# Editing an antibody against a Neptunomonas PqqD family protein

The surface this antibody Fv covered on its target, a PqqD family protein from Neptunomonas, took in a short acidic helix, the strand after it, a nearby loop and the end of a second helix. Charged and polar side chains lay there among hydrophobic ones.

Target sequence, possibly a single domain: MKHYQTAIKLDDFLVAEFDYSVILHHVFSDKVLLVSSSVLSALQKLEQNVLYSVDQLTSLLNDSSDGQVDAVIKTMISEGLLK

Starting design: VH: QVQLQESGPGLVAPSQSLSITCTVSGFSLTDYNVNWVRQPPGKGLEWLGMIHYSGRTAYNSALKSRLSISKDNSKSQVFLKMNSLHTDDTARYYCARVRNNSSAYWGQGTTVTVSS VL: DIVLTQSPASLSASVGETVTITCRASGNLYLNLAWYQQKQGKSPQLLVYYKSTLADGVPSRFSGSGSGTQYSLKINSLQPDDFGSYYCQHNGRRYTFGGGTKLEIK

Predicted complex (target, then binder):
């Protein structure tokens, strides 16, 4: 069974809103990432260096995603925000 | 569960140094930043500084010359040192892990009184 | 460094009223603003992060808003448990707190 962990450390980013997207600006490298508000909310719930199964991610994120948890998880995986 | 607990000297004389230890559990100091915040009696919150998970530090600009923050990752401890104390430094001192998820975690704080 | 100016410094209100606390910043904070509630003798508790997102367990009668340099915390239908002090906080490279607003029962 595949397990995932967060691929980024949010503490290093300043966060700006743009329409339906969120810009993450890394304070040290100036790298910029573009994510949805739903993905940002999901990333905020994850602990560093913790492995989650898909079932654990679904349970953890269910209250914040209004029933769209599966789509958010798939997006984070496909965009390399989970590793 | 994530917990932070401050331990300090209680009473300190002016011109001396303050040392406070924050002991953390439920997370690694190599993964998260820890912040120091103080609150004088009846007054607001004042950010003192932060130690980044990498070991880098940032300080309140007005207090930077008197502050030093360090940590021991293996002991899960963060240390605050403040030199040249004044009676104005009397406050409750907190350590906190903030902004890393949808919840913030604060210690209960420790009171330090600077008095002759 | 960002400076946060909170107003009012103190506020009296009755249960059931709606109040708004403001926080003016010396620069654009984008989403990097939080609100804390502190009851007497307790550690601060997070109410709002990323400007307008409620922390877990915070009732929907609290709401955060703002843009540019102007930010607000609104509390609808005040409850007895809402009285205490409120702080805005910016978490950029360096962190700053507003001066606080004490909300007292009228």
């Amino acid at each position: 069974m595949k397990h995932y962990q967060t691929a980024i450390k949010l503490d290093d980013f300043l966060v700006a809103e743009f329409d339906y997207s969120v810009i993450l600006h890394h304070v040290f490298s100036d790298k910029v990432l573009l994510v949805s508000s739903s993905v940002l909310s999901a990333l905020q719930k994850l602990e560093q260096n913790v492995l989650y199964s898909v079932d654990q991610l679904t349970s953890l994120l269910n209250d914040s995603s209004d029933g769209q948890v599966d789509a958010v998880i798939k997006t984070m995986i496909s965009e390399g925000l989970l590793k | 569960q994530v917990q932070l607990q401050e331990s300090g000297p209680g009473l300190v004389a002016p011109s001396q140094s303050l040392s406070i230890t924050c002991t953390v559990s439920g997370f690694s100091l190599t993964d998260y930043n820890v912040n120091w915040v103080r609150q004088p009696p009846g007054k607001g919150l004042e950010w003192l500084g932060m130690i980044h998970y990498s070991g880098r530090t940032a300080y309140n600009s007005a207090l930077k010359s008197r502050l030093s923050i360090s940590k021991d990752n293996s002991k899960s401890q963060v240390f605050l040192k403040m030199n040249s104390l004044h009676t104005d430094d009397t406050a409750r001192y907190y350590c906190a892990r903030v902004r890393n998820n949808s919840s913030a975690y604060w210690g209960q704080g420790t009171t330090v009184t600077v008095s002759s | 460094d960002i400076v946060l100016t909170q107003s009012p410094a103190s506020l009296s209100a009755s249960v059931g009223e709606t109040v708004t606390i403001t926080c003016r910043a010396s620069g654009n904070l984008y989403l990097n603003l939080a609100w804390y509630q502190q009851k007497q003798g307790k550690s601060p508790q997070l109410l709002v992060y990323y400007k307008s997102t409620l922390a877990d367990g915070v009732p929907s009668r609290f709401s955060g808003s703002g843009s540019g340099t102007q930010y607000s915390l609104k509390i609808n239908s005040l409850q007895p448990d809402d009285f205490g002090s409120y702080y805005c906080q910016h978490n950029g490279r360096r962190y700053t707190f507003g001066g606080g607003t004490k909300l007292e029962i009228k």

H: and L: mark the antibody's heavy and light chains, each numbered sequentially, and residues without a prefix belong to the target. Each variant was built on the working design, the best so far, and compared with it. All structures and binding effects here came from computation, not experiment.

## L:Y50A

L:Y50A, in CDR-L2, came out ahead in the prediction and entered the working design. The tyrosine had rested against V15, L40 and Q44, whereas alanine only grazed Q44. Since less contact did better, the ring may have been crowding this spot.

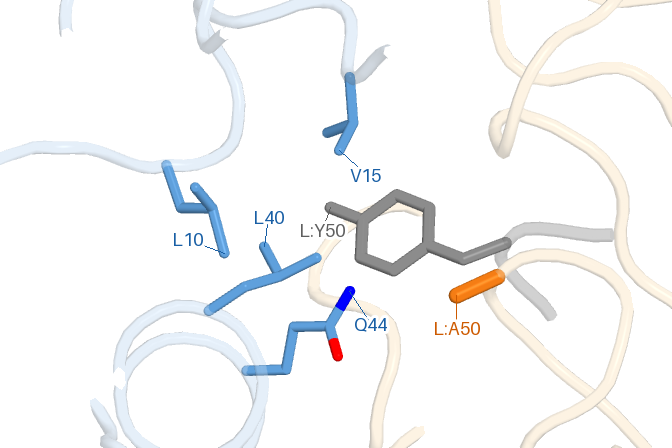
L:Y50A near L10, V15, L40 and Q44, with the old side chain gray, the new one orange and target residues blue. Here and below, any dashes link polar atoms that lie close in one sampled model; a bond that most other predictions lack is treated as absent in the text.

## H:S102L

H:S102L, in CDR-H3, was a far poorer predicted binder. Serine had nestled against Q44 and hydrogen-bonded to its backbone. With leucine, the complex could not be placed reliably. A bulky side chain without a hydroxyl probably did not suit such a close, polar approach.

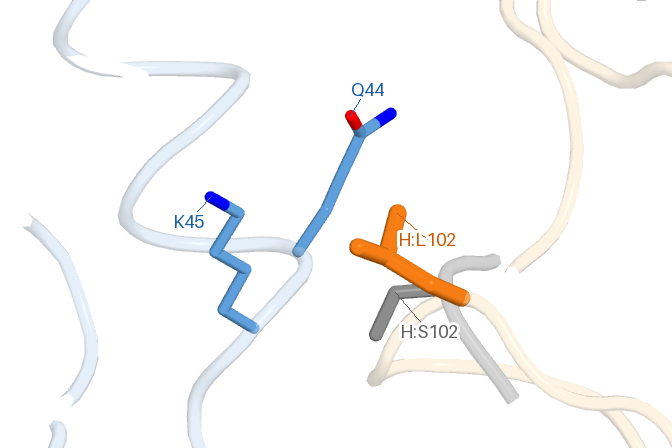
H:S102L with target residues Q44 and K45.

## L:Y30S

L:Y30S was predicted to diminish binding. At this CDR-L1 position, serine kept the tyrosine's contact with A16 and added a hydrogen bond to the E17 backbone. Those contacts alone did not explain the decline.

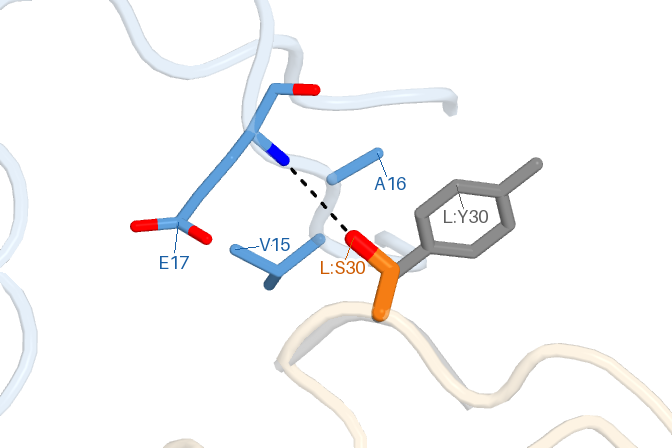
L:Y30S beside V15, A16 and E17.

## L:L29I

L:L29I, also in CDR-L1, came out behind in the prediction. Leucine had only brushed V15, and isoleucine made no consistent target contact. With so little contact at stake, the cost may have come from how isoleucine's branching fitted within the loop.

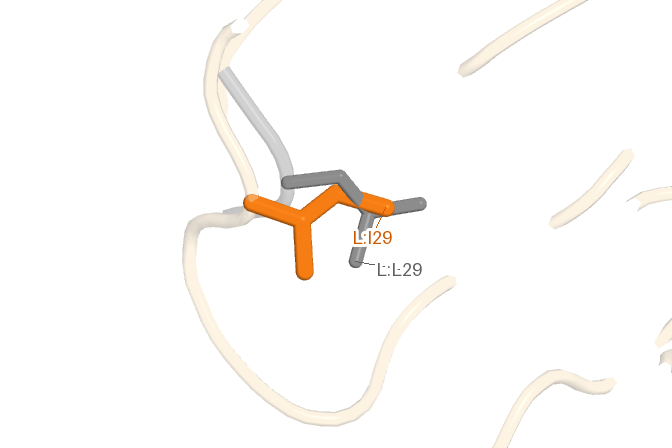
L:L29I, with no target residue near enough to draw.

## H:Y53N

H:Y53N made a poorer predicted binder. The CDR-H2 tyrosine had lain against K9 and D12 and hydrogen-bonded to D12. The shorter asparagine touched only K9, and neighbouring H:H52 lost its own bond to D12. The tyrosine's reach seemed to help secure that aspartate.

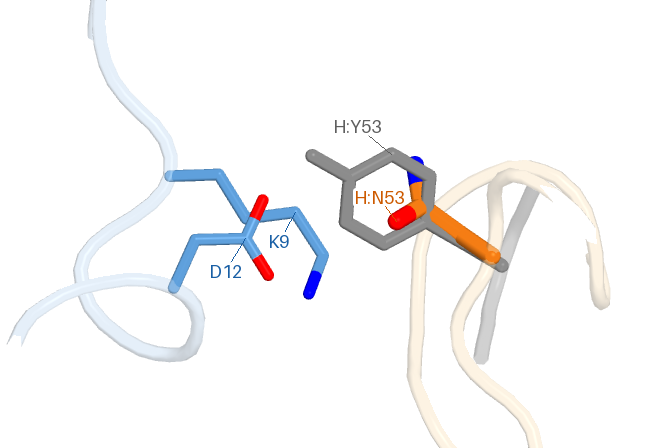
H:Y53N with K9 and D12.

## H:Y32N

With H:Y32N, in CDR-H1, predicted binding fell sharply. Tyrosine had leaned on Q48 and hydrogen-bonded to E47 and the Q48 backbone, while asparagine made no lasting contact. The H:R97 salt bridge to E47 and the H:D31 contact with Q48 also went. New contacts from H:N101 to L10 and D11, and from L:Y30 to F18, apparently could not compensate.

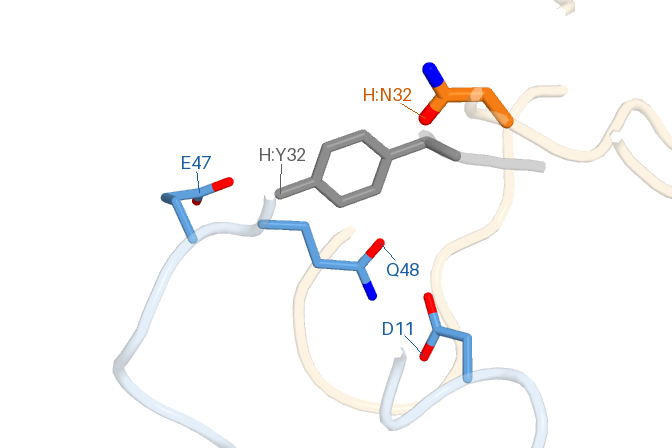
H:Y32N alongside D11, E47 and Q48.

## L:N32M

L:N32M was far inferior by the score. This CDR-L1 asparagine had touched L14 and V15 and hydrogen-bonded to the V15 backbone. Methionine left the binding arrangement uncertain. Despite the hydrophobic neighbours, the strand's exposed backbone likely called for a compact polar partner.

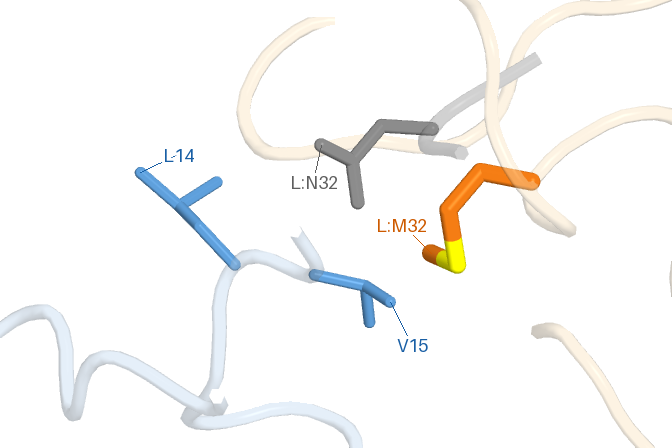
L:N32M beside L14 and V15.

## H:V98T

H:V98T, in CDR-H3, was predicted to boost binding and joined L:Y50A in the working design. Valine had made no stable contact, but threonine, similar in shape and carrying a hydroxyl, hydrogen-bonded to D11. H:R99 gained a bond to the K45 backbone, and H:N100 met Q44 and bonded to its backbone, although H:D31 lost touch with Q48. The hydroxyl may have helped seat the whole loop.

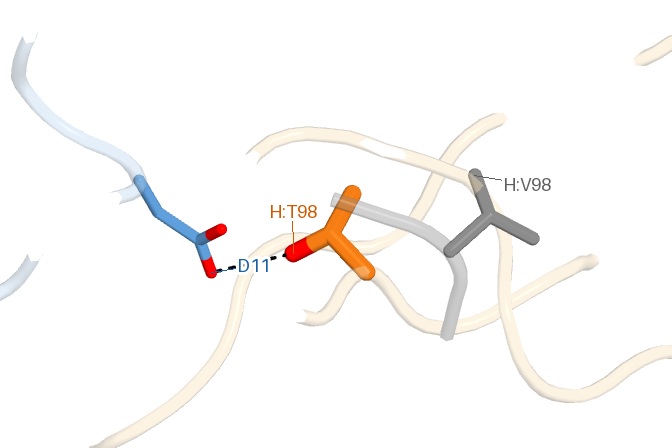
H:V98T with target residue D11.

## H:Y32G

H:Y32G came out behind in the prediction. In the updated working design, the tyrosine still lay on Q48 and bonded to its backbone, and glycine did neither. As with asparagine, a smaller residue seemed unable to reach this target loop.

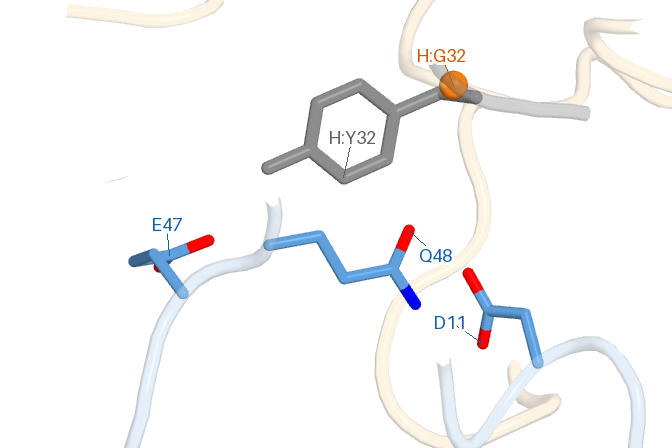
H:Y32G alongside D11, E47 and Q48.

## L:R93K

L:R93K, in CDR-L3, left predicted binding about level and was not kept. Lysine stayed against V27 but lacked arginine's hydrogen bond to the V27 backbone and its salt bridge with D30. Those polar links evidently added little on balance.

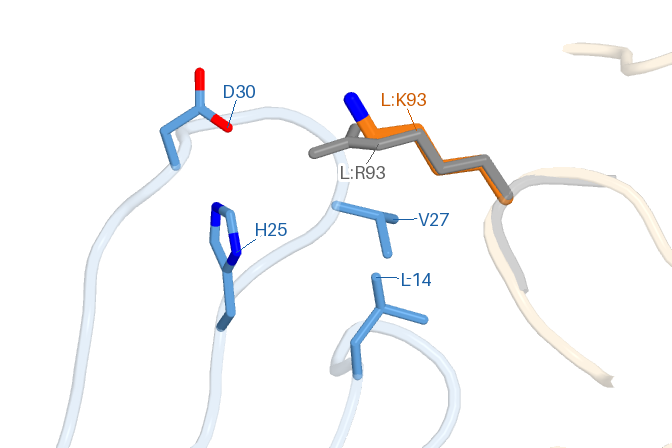
L:R93K among L14, H25, V27 and D30.

## H:N101D

H:N101D, in CDR-H3, was predicted to diminish binding greatly. Both residues touched D11 and bonded to it through their own backbone. Aspartate, however, lost asparagine's hydrogen bond to the F13 backbone and set a negative charge beside that of D11. Repulsion was a likely cause, as the two side chains are nearly the same size.

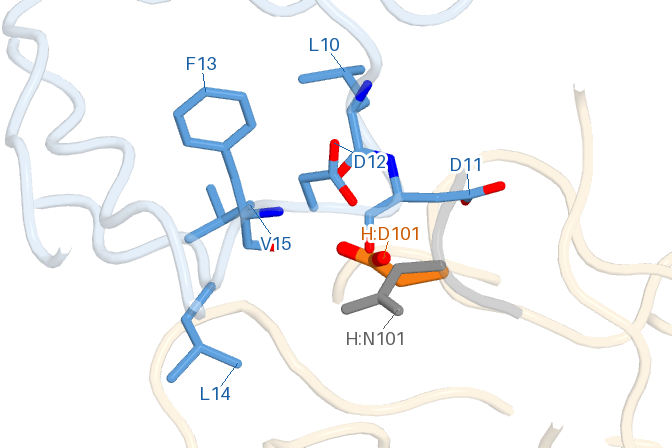
H:N101D beside the target stretch from L10 to V15.

## H:D31V

H:D31V, in CDR-H1, scored about even and was set aside. Aspartate had formed a salt bridge with K9 and hydrogen bonds to K9 and N49. Valine simply rested on Q48 and N49, while H:N101 gained a bond to the L10 backbone. The new contacts may have offset the old, since exposed salt bridges are often worth little.

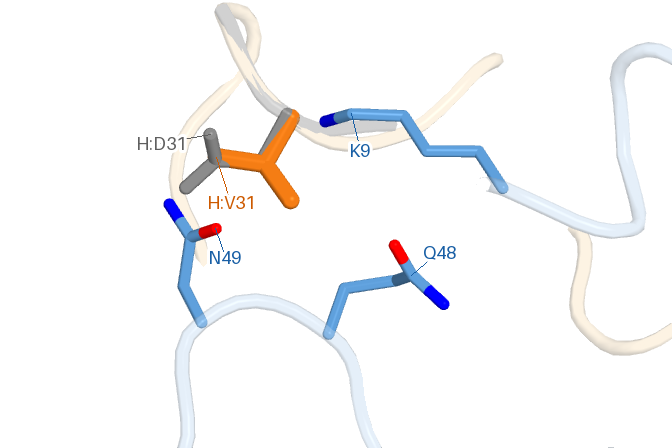
H:D31V with K9, Q48 and N49.

## L:T53N

The prediction hardly moved with L:T53N, in CDR-L2, so the working design stood. Threonine had skimmed Q44, and asparagine hydrogen-bonded to it. H:N101 again picked up the L10 backbone. Such bonds may merely replace ones made with water.

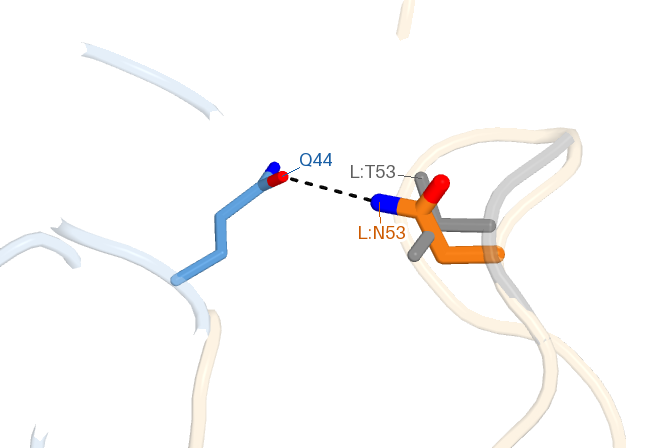
L:T53N next to Q44.

## L:Y30N

L:Y30N finished roughly level in the prediction and was not adopted. Tyrosine by then touched both A16 and F18. Asparagine kept A16 and bonded to the E17 backbone, while L:L31 lost its backbone bond with V15. Serine had made the same direct contacts in an earlier working design and fallen behind, so the contacts did not explain the difference.

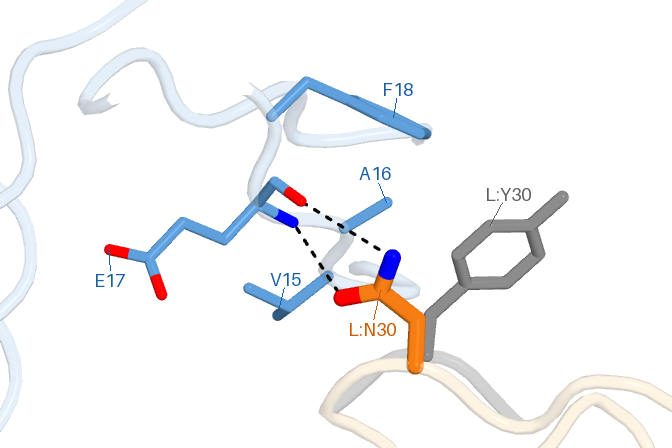
L:Y30N beside V15, A16, E17 and F18.

## H:H52M

H:H52M, in CDR-H2, came out far behind in the prediction. Histidine had hydrogen-bonded to D12 while lying against F28, and no dependable placement emerged with methionine. A polar ring can serve both an acid and an aromatic neighbour, which methionine presumably could not.

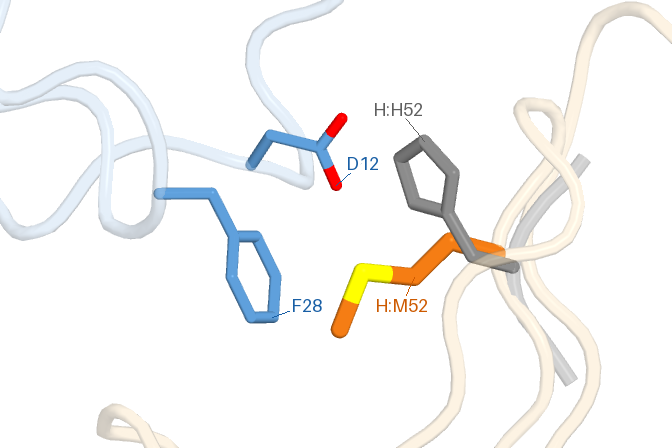
H:H52M with D12 and F28.

## L:Y95K

L:Y95K, in CDR-L3, was a better predicted binder and was carried forward. Neither residue made sustained target contact, and H:N101 stopped pressing against D11, so the contacts offered no explanation. Added positive charge facing an acidic surface was one untested possibility.

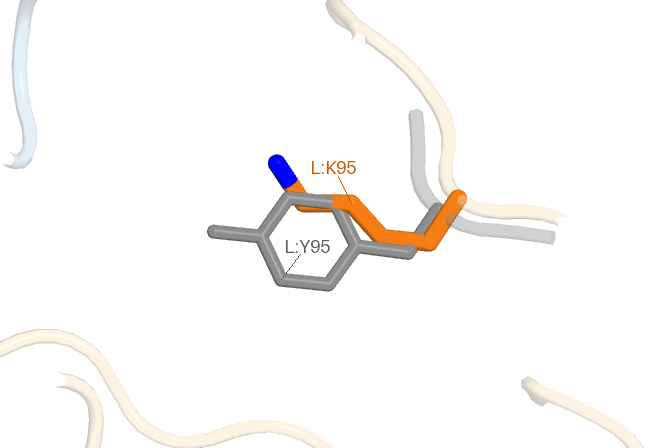
L:Y95K, with no target residue close enough to show.

## The resulting design

The best design combined L:Y50A, H:V98T and L:Y95K. It was a far better predicted binder than the start, with a confidently modelled interface.

Final sequence: VH: QVQLQESGPGLVAPSQSLSITCTVSGFSLTDYNVNWVRQPPGKGLEWLGMIHYSGRTAYNSALKSRLSISKDNSKSQVFLKMNSLHTDDTARYYCARTRNNSSAYWGQGTTVTVSS VL: DIVLTQSPASLSASVGETVTITCRASGNLYLNLAWYQQKQGKSPQLLVYAKSTLADGVPSRFSGSGSGTQYSLKINSLQPDDFGSYYCQHNGRRKTFGGGTKLEIK

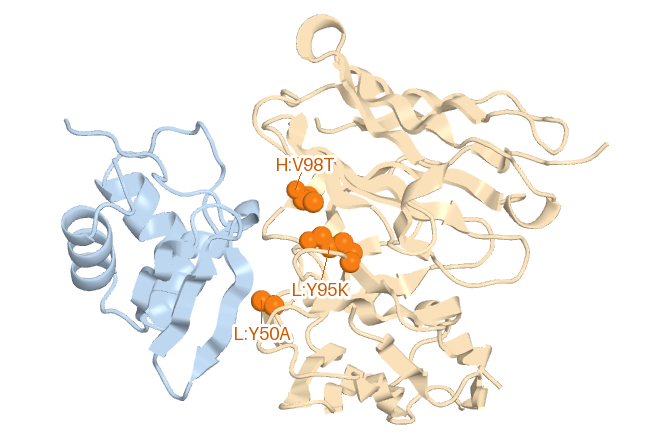
The whole final complex, with the target pale blue, the binder pale orange and side chains that differ from the start as orange spheres.

## What this target wants from a binder

The predictions favored hydrogen-bonding partners without negative charge around the target's D11 and D12: a hydroxyl at H:98, an amide at H:101, histidine at H:52 and tyrosine at H:53. They also favored tyrosine at H:32 to reach Q48, and asparagine at L:32 to meet the V15 backbone, where L:L31 also bonded.

Near Q44, small side chains did better, with alanine preferred at L:50 and serine at H:102. Away from close contact, leucine beat isoleucine at L:29 and lysine beat tyrosine at L:95. H:31, L:53 and L:93 tolerated the replacements tried, and L:30 accepted asparagine, though serine fared worse.

By these predictions, the things to avoid were an acid at H:101, bulk at H:102, shrinking the tyrosines at H:32 and H:53, and methionine in place of the polar contacts at H:52 and L:32.